Student: The target is a DUF5655 domain-containing protein: MNNSQQEFEAFLQAWEEDQLKLKPYCLKLYETLKQNQQIIFDYKARPNVSYSLRASFTQAKGKFSSRPLFVLLDIIDDEPESRWLSVCFYADMINDQDELGDFVPKGLLGEDALCFNLDEENANLLEYVVKRLNEAINNAK

The starting antibody Fv is: VH: EVQLVESGGGLVQPGGSLRLSCAASGYTFRRSWIHWVRQAPGKGLEWVARVSPHRGKTSYNQKFKGRFTLSVDNSKNTAYLQMNSLRAEDTAVYYCARFPLDWWGQGTLVTVSS VL: DIQMTQSPSSLSASVGDRVTITCRSSQSVDSIFDLDWLHWYQQKPGKAPKLLIYTTSNLSSGVPSRFSGSGSGTDFTLTISSLQPEDFATYFCSQIFYSTATFGQGTKVEIK

Predicted starting complex, target first:
Amino acid sequence: MNNSQQEFEAFLQAWEEDQLKLKPYCLKLYETLKQNQQIIFDYKARPNVSYSLRASFTQAKGKFSSRPLFVLLDIIDDEPESRWLSVCFYADMINDQDELGDFVPKGLLGEDALCFNLDEENANLLEYVVKRLNEAINNAK
Amino acid sequence: EVQLVESGGGLVQPGGSLRLSCAASGYTFRRSWIHWVRQAPGKGLEWVARVSPHRGKTSYNQKFKGRFTLSVDNSKNTAYLQMNSLRAEDTAVYYCARFPLDWWGQGTLVTVSS
Amino acid sequence: DIQMTQSPSSLSASVGDRVTITCRSSQSVDSIFDLDWLHWYQQKPGKAPKLLIYTTSNLSSGVPSRFSGSGSGTDFTLTISSLQPEDFATYFCSQIFYSTATFGQGTKVEIK
């Protein structure tokens, strides 16, 4: 576990439950990623703005291997006690069949993105995003 | 081809109200956020507000909170900016743009004057 | 809140000159780690802003290669390598977030 990943886990430890109650959603997404030992993390904290976790593969060889990440997990912290999540993929890396993501042209390192906003309790949406996350993991190898 | 067309601008007295429209085409309207940005004569650009069409979620510049309200009609691919309690300093060209502000409409002029 | 400060506020230059406009953010921007978008726009009198550079250094479609962007952290630049008569305009930088956007005050470029 690198220094960046340790800092992110310290952030999670310090995150006290707030009004939106979305920390368990963040933990589910993070644990899904941690199941693959070849995934590495890079973390950037911007207190009172956002806390960003990017995931990539140590030895990516697939069609998307030139990209520096395959998913961005953003914890948005721009309102007190109301942290929420945006899970952002490159638009061509997943199939958003139910059209639940926000399309963001040029939005992820200059390429088109699909971002899923988890800003309220919605277990069905979390399950859908986990499936998209597993799809992205498989495509990024 | 992406197009955003603002309308509804005009002359209004101080304290009055005005509703601006932003009609969108050439992309999937409900999946992209719409922003409003204004520019007073001879001045720079000022962010006003944004709305997520499929979620209805809004965010406002604190300066305008309580006076301006955004809404959408997904069946018409149109976003609306309702402006109330207008003041002379609200005189500006109002633009709509899609997130992340890669495409802008032509703007509509609002003049607040007696 | 985040503020963007441009320098200079205006300049005059000759056709063929190299022009550099700077933009400073009050907080660090790092587009490589998140969705913070630093863009440059050109605006001509009576017209809407036109996207020139997106995400610090990417040239928008149809924009001449004499335009370029660079920078990181808090300091960003727009460069016009050989100024042309059609480049007379006002240039804005912008930092865009999920919920908000901020703009520099603008730099007016006049041709001598």
């Amino acid at each position: 576990m690198n220094n960046s990943q340790q800092e992110f886990e310290a952030f999670l430890q310090a995150w006290e439950e707030d009004q939106l109650k979305l920390k368990p959603y963040c933990l589910k997404l993070y644990e899904t990623l941690k199941q693959n030992q070849q995934i590495i993390f890079d973390y950037k904290a911007r207190p009172n703005v956002s806390y960003s976790l990017r995931a990539s593969f140590t030895q990516a060889k697939g069609k998307f291997s030139s990209r520096p990440l395959f998913v961005l997990l953003d914890i948005i912290d721009d309102e007190p006690e109301s942290r929420w999540l945006s899970v952002c993929f490159y638009a061509d890396m997943i199939n958003d069949q139910d059209e639940l993501g926000d399309f963001v042209p040029k939005g992820l390192l200059g390429e088109d993105a699909l971002c899923f906003n988890l800003d309220e309790e919605n277990a069905n949406l979390l399950e859908y995003v986990v499936k998209r996350l597993n799809e992205a993991i498989n495509n990024a190898k | 081809e992406v197009q955003l067309v603002e309308s509804g601008g005009g002359l209004v007295q101080p304290g009055g109200s005005l509703r601006l429209s932003c009609a969108a085409s050439g992309y999937t309207f409900r999946r992209s956020w719409i922003h409003w940005v204004r520019q007073a004569p001879g001045k720079g650009l000022e962010w006003v507000a944004r709305v997520s069409p499929h979620r209805g979620k809004t965010s406002y510049n604190q300066k305008f909170k309580g006076r301006f309200t955004l809404s959408v009609d997904n069946s018409k691919n149109t976003a609306y900016l309702q402006m109330n309690s207008l003041r002379a300093e609200d005189t500006a060209v109002y633009y709509c743009a899609r997130f992340p502000l890669d495409w802008w409409g032509q703007g509509t002029l609002v003049t607040v004057s007696s | 809140d985040i503020q963007m400060t441009q320098s200079p506020s205006s300049l005059s230059a000759s056709v063929g000159d190299r022009v550099t406009i700077t933009c400073r953010s009050s907080q660090s921007v790092d587009s490589i780690f998140d969705l913070d978008w630093l863009h440059w726009y050109q605006q001509k009198p009576g017209k809407a802003p036109k996207l020139l550079i997106y995400t610090t250094s990417n040239l928008s479609s149809g924009v001449p290669s004499r335009f370029s962007g660079s920078g990181s952290g808090t300091d960003f630049t727009l460069t016009i390598s050989s100024l042309q008569p059609e480049d007379f305009a006002t240039y804005f930088c912008s930092q865009i977030f999920y919920s908000t956007a901020t703009f520099g005050q603008g730099t007016k470029v006049e041709i001598k």

Where do they meet?

Tutor: Numbering is sequential along each chain; antibody residues are marked VH or VL, and the rest are the target's. VH faces the acidic stretch around Asp96 to Asp102 and nearby Val104. VL covers strands bearing Lys44, Arg46, Arg54 and Asp74. All structures and outcomes here are model predictions, untested by experiment.

Student: What comes of isoleucine in place of VL Asp34 and glutamine in place of VL Leu35?

Tutor: Predicted affinity is higher, and this becomes the parent. VL Ile34 trades a salt bridge to Arg46 for packing against Arg46 and Asp74. VL Gln35 only grazes the target, where leucine lay against Leu72, Cys88 and Leu108. VH Arg55 gains a salt bridge to Glu120, but the contacts don't clearly explain the improvement.

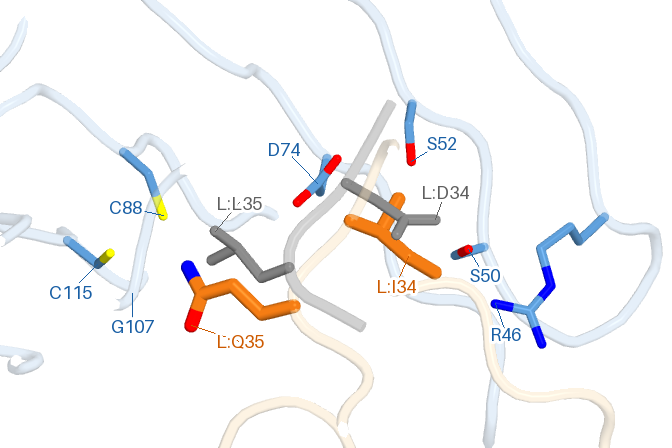
VL Ile34 and VL Gln35 near Arg46, Asp74 and Cys88, with old side chains gray, new ones orange and target residues blue. Throughout, dashed lines are the polar contacts of just the one model drawn; the discussion ignores those that don't recur across predictions.

Student: And isoleucine in place of VH His54, with asparagine in place of VL Tyr98?

Tutor: Predicted affinity is lower than the parent's. Isoleucine cannot make histidine's hydrogen bonds to Asp102 and the Leu100 backbone. Asparagine rests on Trp84, giving up tyrosine's hydrogen bond to Asp74 and packing against Ile76 and Ser86. Either loss could matter.

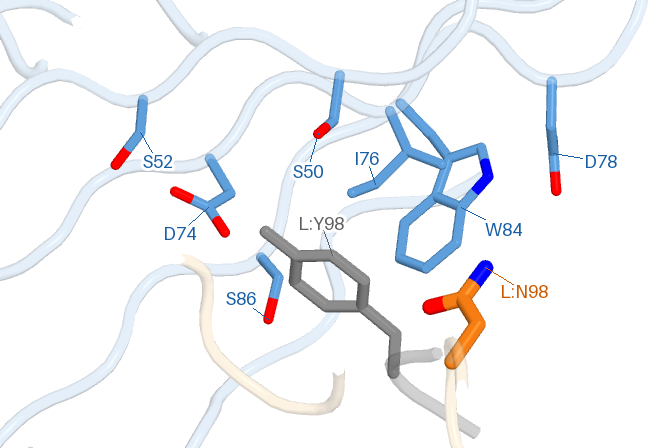
Asparagine in place of VL Tyr98, near Asp74 and Trp84.

Student: What about glutamine in place of VH Arg31, glycine in place of VL Ser31, tyrosine in place of VL Phe33 and aspartate in place of VL Ile34?

Tutor: Together they are predicted to stabilize the complex, and all carry forward. In a shifted pose, VH Gln31 loses arginine's salt bridge to Asp96 but hydrogen-bonds to it and the Gly101 backbone. VL Gly31 makes a backbone hydrogen bond to Ser50. The ring at VL 33 moves from around Lys44 and Arg54 to Cys88, Val104 and Cys115, while the restored VL Asp34 pairs with both Arg46 and Arg54. No single substitution can take the credit.

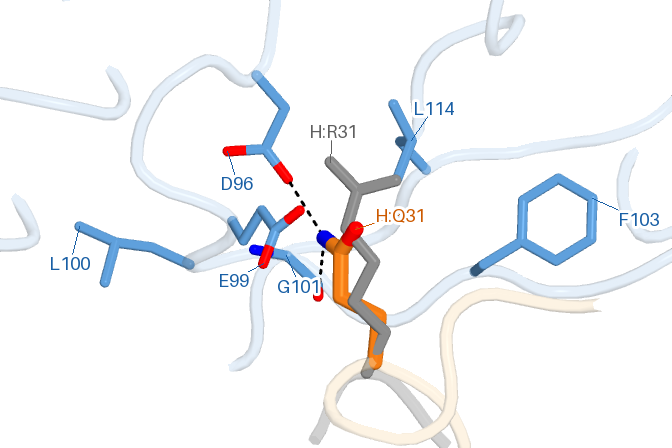
Glutamine in place of VH Arg31, near Asp96 and Gly101.

Student: How does phenylalanine in place of VH Ser52 fare?

Tutor: It is far less likely to bind, by the model. Serine has no lasting contact, whereas the ring presses against Asp102, which loses its hydrogen bond to VH His54. Bulk probably crowds this polar spot.

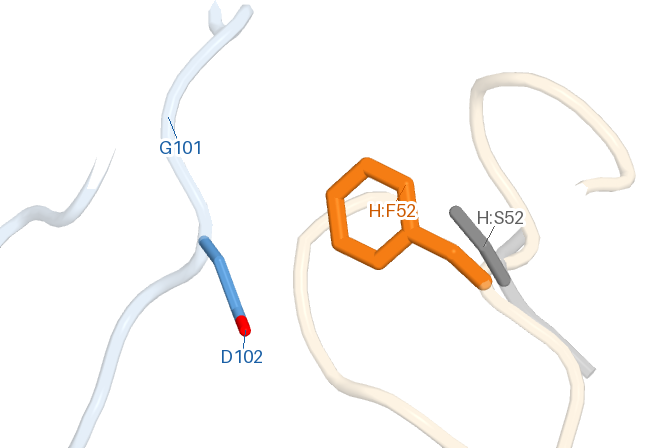
Phenylalanine in place of VH Ser52, near Gly101 and Asp102.

Student: And methionine in place of VL Ile32?

Tutor: Predicted affinity is higher, making this the parent. Both side chains merely brush Asp74, so any benefit may be indirect. VH Trp33 gains packing against Asp102 and VL Tyr33 a hydrogen bond to Ser86, though VL loses some packing against Val104 and Leu72.

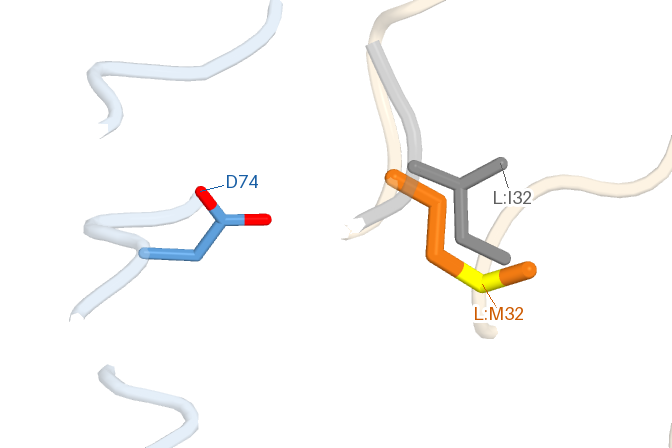
Methionine in place of VL Ile32, near Asp74.

Student: What does aspartate in place of VL Gln35 do?

Tutor: It is predicted to destabilize the complex. Glutamine hydrogen-bonds to the Gly107 and Leu109 backbones and lies against Leu108 and Leu109. Aspartate only skims Leu109, plausibly because it is shorter and lacks the amide donor.

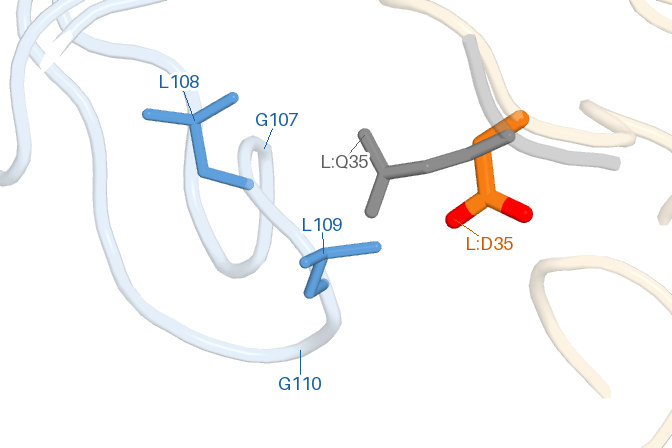
Aspartate in place of VL Gln35, near Gly107 and Leu109.

Student: Suppose a trial puts methionine in place of VH Lys57, glycine in place of VL Asp34, methionine in place of VL Gln35 and valine in place of VL Phe97?

Tutor: The model makes binding far less likely. The pose is too uncertain to describe new contacts. The parent uses these side chains for salt bridges to Asp119, Arg46 and Arg54, hydrogen bonds to the Gly107 loop, and packing against Val49, Ile76 and Asp78.

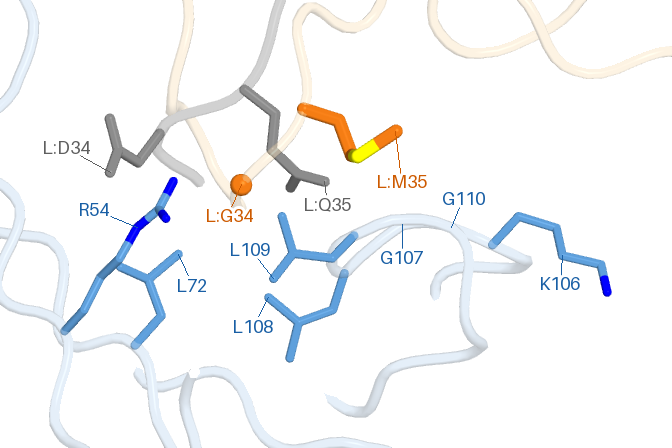
The VL Gly34 and VL Met35 substitutions, with Arg54 and Gly107.

Student: What about tyrosine in place of VH Gln31, valine in place of VL Tyr33, glutamine in place of VL Asp34 and serine in place of VL Gln35?

Tutor: Predicted affinity is much lower. The pose shifts, and VH Tyr31 loses glutamine's hydrogen bonds. VL Val33 meets Leu72 instead of Cys88 and Cys115, VL Gln34 leaves the arginines for Cys115, and VL Ser35 loses hold of the Gly107 loop.

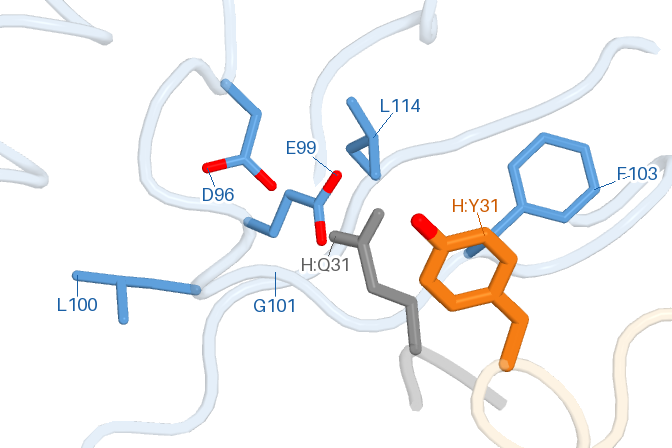
Tyrosine in place of VH Gln31, near Glu99 and Phe103.

Student: And arginine in place of VL Tyr98?

Tutor: That lowers predicted affinity. Arginine reaches Asp78 and the Asp77 backbone, abandoning Asp74, Ile76, Trp84 and Ser86. Its salt bridge apparently cannot replace a ring that both packs and hydrogen-bonds.

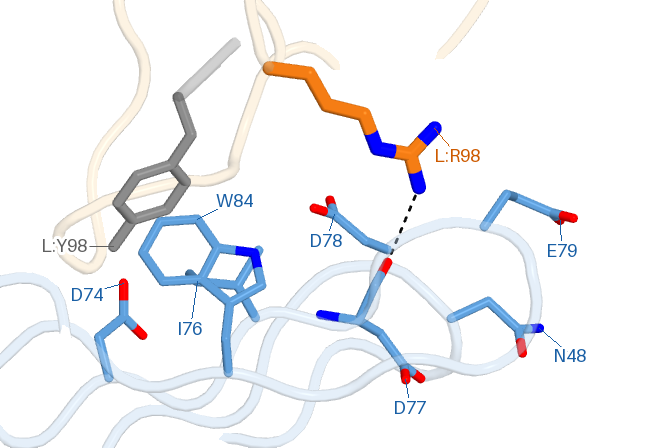
Arginine in place of VL Tyr98, near Asp74 and Asp78.

Student: What follows from phenylalanine in place of VH Gln31 and arginine in place of VH Ser52?

Tutor: The pair is predicted to destabilize the complex. VH Phe31 keeps the Glu99 packing without glutamine's hydrogen bonds. VH Arg52 forms a salt bridge to Asp102, but VH Trp33 loses its packing there and VH His54 its hydrogen bond, again suggesting crowding.

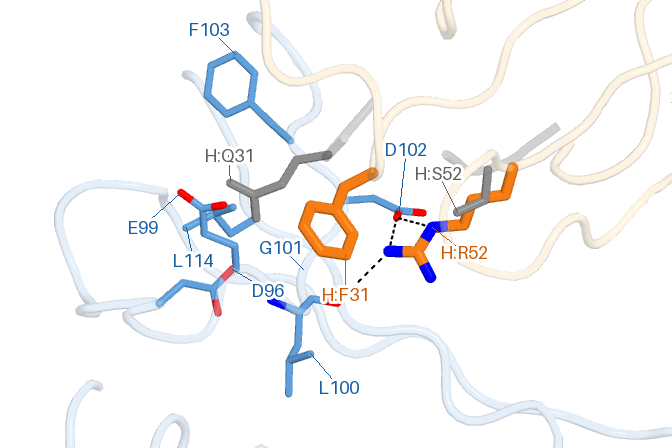
The VH Phe31 and VH Arg52 substitutions, near Glu99 and Asp102.

Student: How about serine in place of VL Phe97, with arginine in place of VL Tyr98?

Tutor: This is less likely to bind than the parent, by the model. Serine gives up phenylalanine's packing against Val49, Ile76 and Asp78. Here arginine pairs with Asp74 and lies against Ile76 and Trp84, yet that seems insufficient to offset losing both rings.

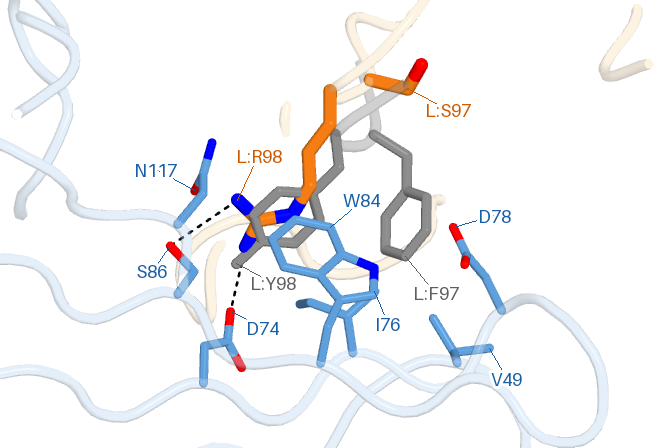
The VL Ser97 and VL Arg98 substitutions, near Val49, Asp74 and Ile76.

Student: And lysine in place of both VH Gln31 and VL Tyr98?

Tutor: Predicted affinity is far lower. VH Lys31 gains a salt bridge to Asp96 but loses the Gly101 hydrogen bond. VL Lys98 turns from tyrosine's patch toward Asp77 and Asp78. Opposite charge alone appears a poor substitute for fit.

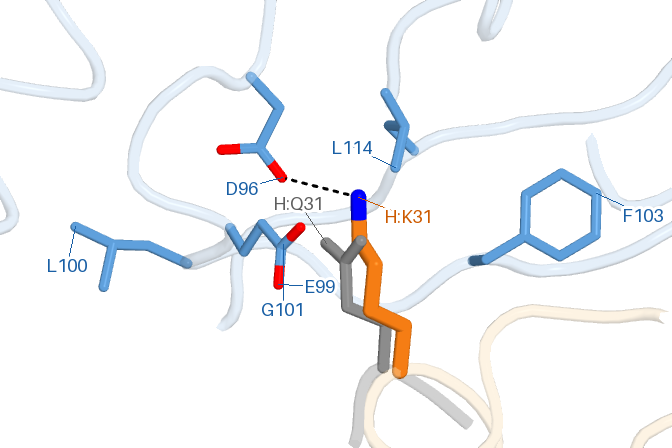
Lysine in place of VH Gln31, near Asp96 and Gly101.

Student: What happens with proline in place of VL Gly31 and glycine in place of VL Tyr98?

Tutor: They are predicted to destabilize the complex greatly. Proline, which has a constrained backbone and no amide hydrogen, meets Arg46 but loses the Ser50 hydrogen bond. Glycine keeps none of tyrosine's contacts.

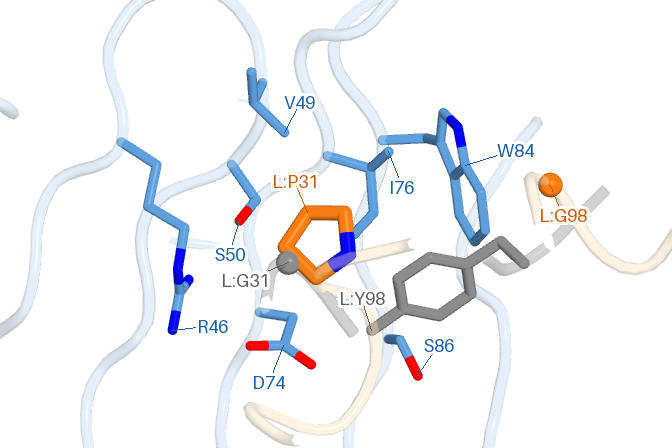
The VL Pro31 and VL Gly98 substitutions, near Arg46, Ser50 and Asp74.

Student: And glutamine in place of VH Arg55, lysine in place of VL Gly31, leucine in place of VL Tyr33 and serine in place of VL Asp34?

Tutor: By the model, binding is much less likely. Backbone hydrogen bonds to Ser50, Asp74 and Arg54 survive, but VL Leu33 loses the Ser86 bond. VH Gln55 forfeits salt bridges to Asp119 and Glu120, and VL Ser34 those to Arg46 and Arg54, though it hydrogen-bonds to Arg46. The lost charge pairs probably contribute.

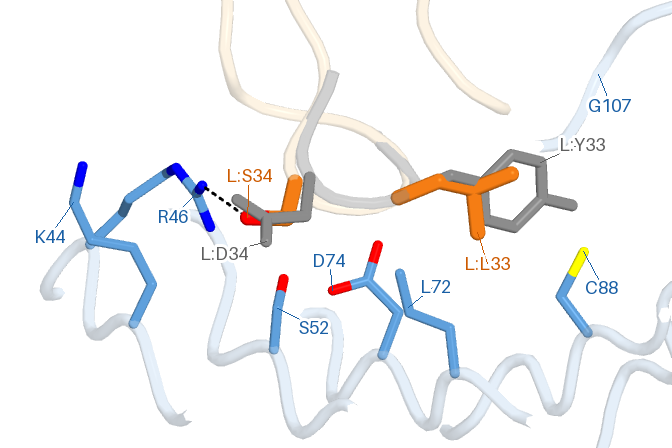
The VL Leu33 and VL Ser34 substitutions, near Arg46, Leu72 and Cys88.

Student: Which design is best overall?

Tutor: The one carrying VH Gln31, VL Gly31, VL Met32, VL Tyr33 and VL Gln35, with predicted affinity far higher than at the start: VH: EVQLVESGGGLVQPGGSLRLSCAASGYTFRQSWIHWVRQAPGKGLEWVARVSPHRGKTSYNQKFKGRFTLSVDNSKNTAYLQMNSLRAEDTAVYYCARFPLDWWGQGTLVTVSS VL: DIQMTQSPSSLSASVGDRVTITCRSSQSVDGMYDQDWLHWYQQKPGKAPKLLIYTTSNLSSGVPSRFSGSGSGTDFTLTISSLQPEDFATYFCSQIFYSTATFGQGTKVEIK

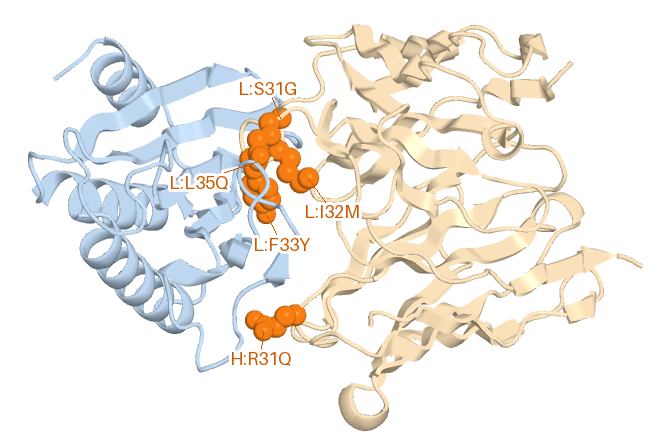
The final complex, with the target pale blue, the binder pale orange and changed side chains as orange spheres.

Student: What does this target want from a binder?

Tutor: The predictions favor acidic VL Asp30 and VL Asp34 against the basic patch around Arg46, although the earlier pose tolerates isoleucine at VL 34, and basic VH Arg55 and VH Lys57 by Asp119. They favor glutamines at VH 31 and VL 35 for bonding to target backbone, aromatic VL Phe97 and VL Tyr98 over Ile76, and the combination of VL Gly31, VL Met32 and VL Tyr33. VH Trp33 and VH His54 hold Asp102, while VH Phe99 and VH Pro100 cover Val104.

They disfavor bulk at VH 52, aspartate at VL 35 and every replacement tried for VL Tyr98, even those offering a new salt bridge.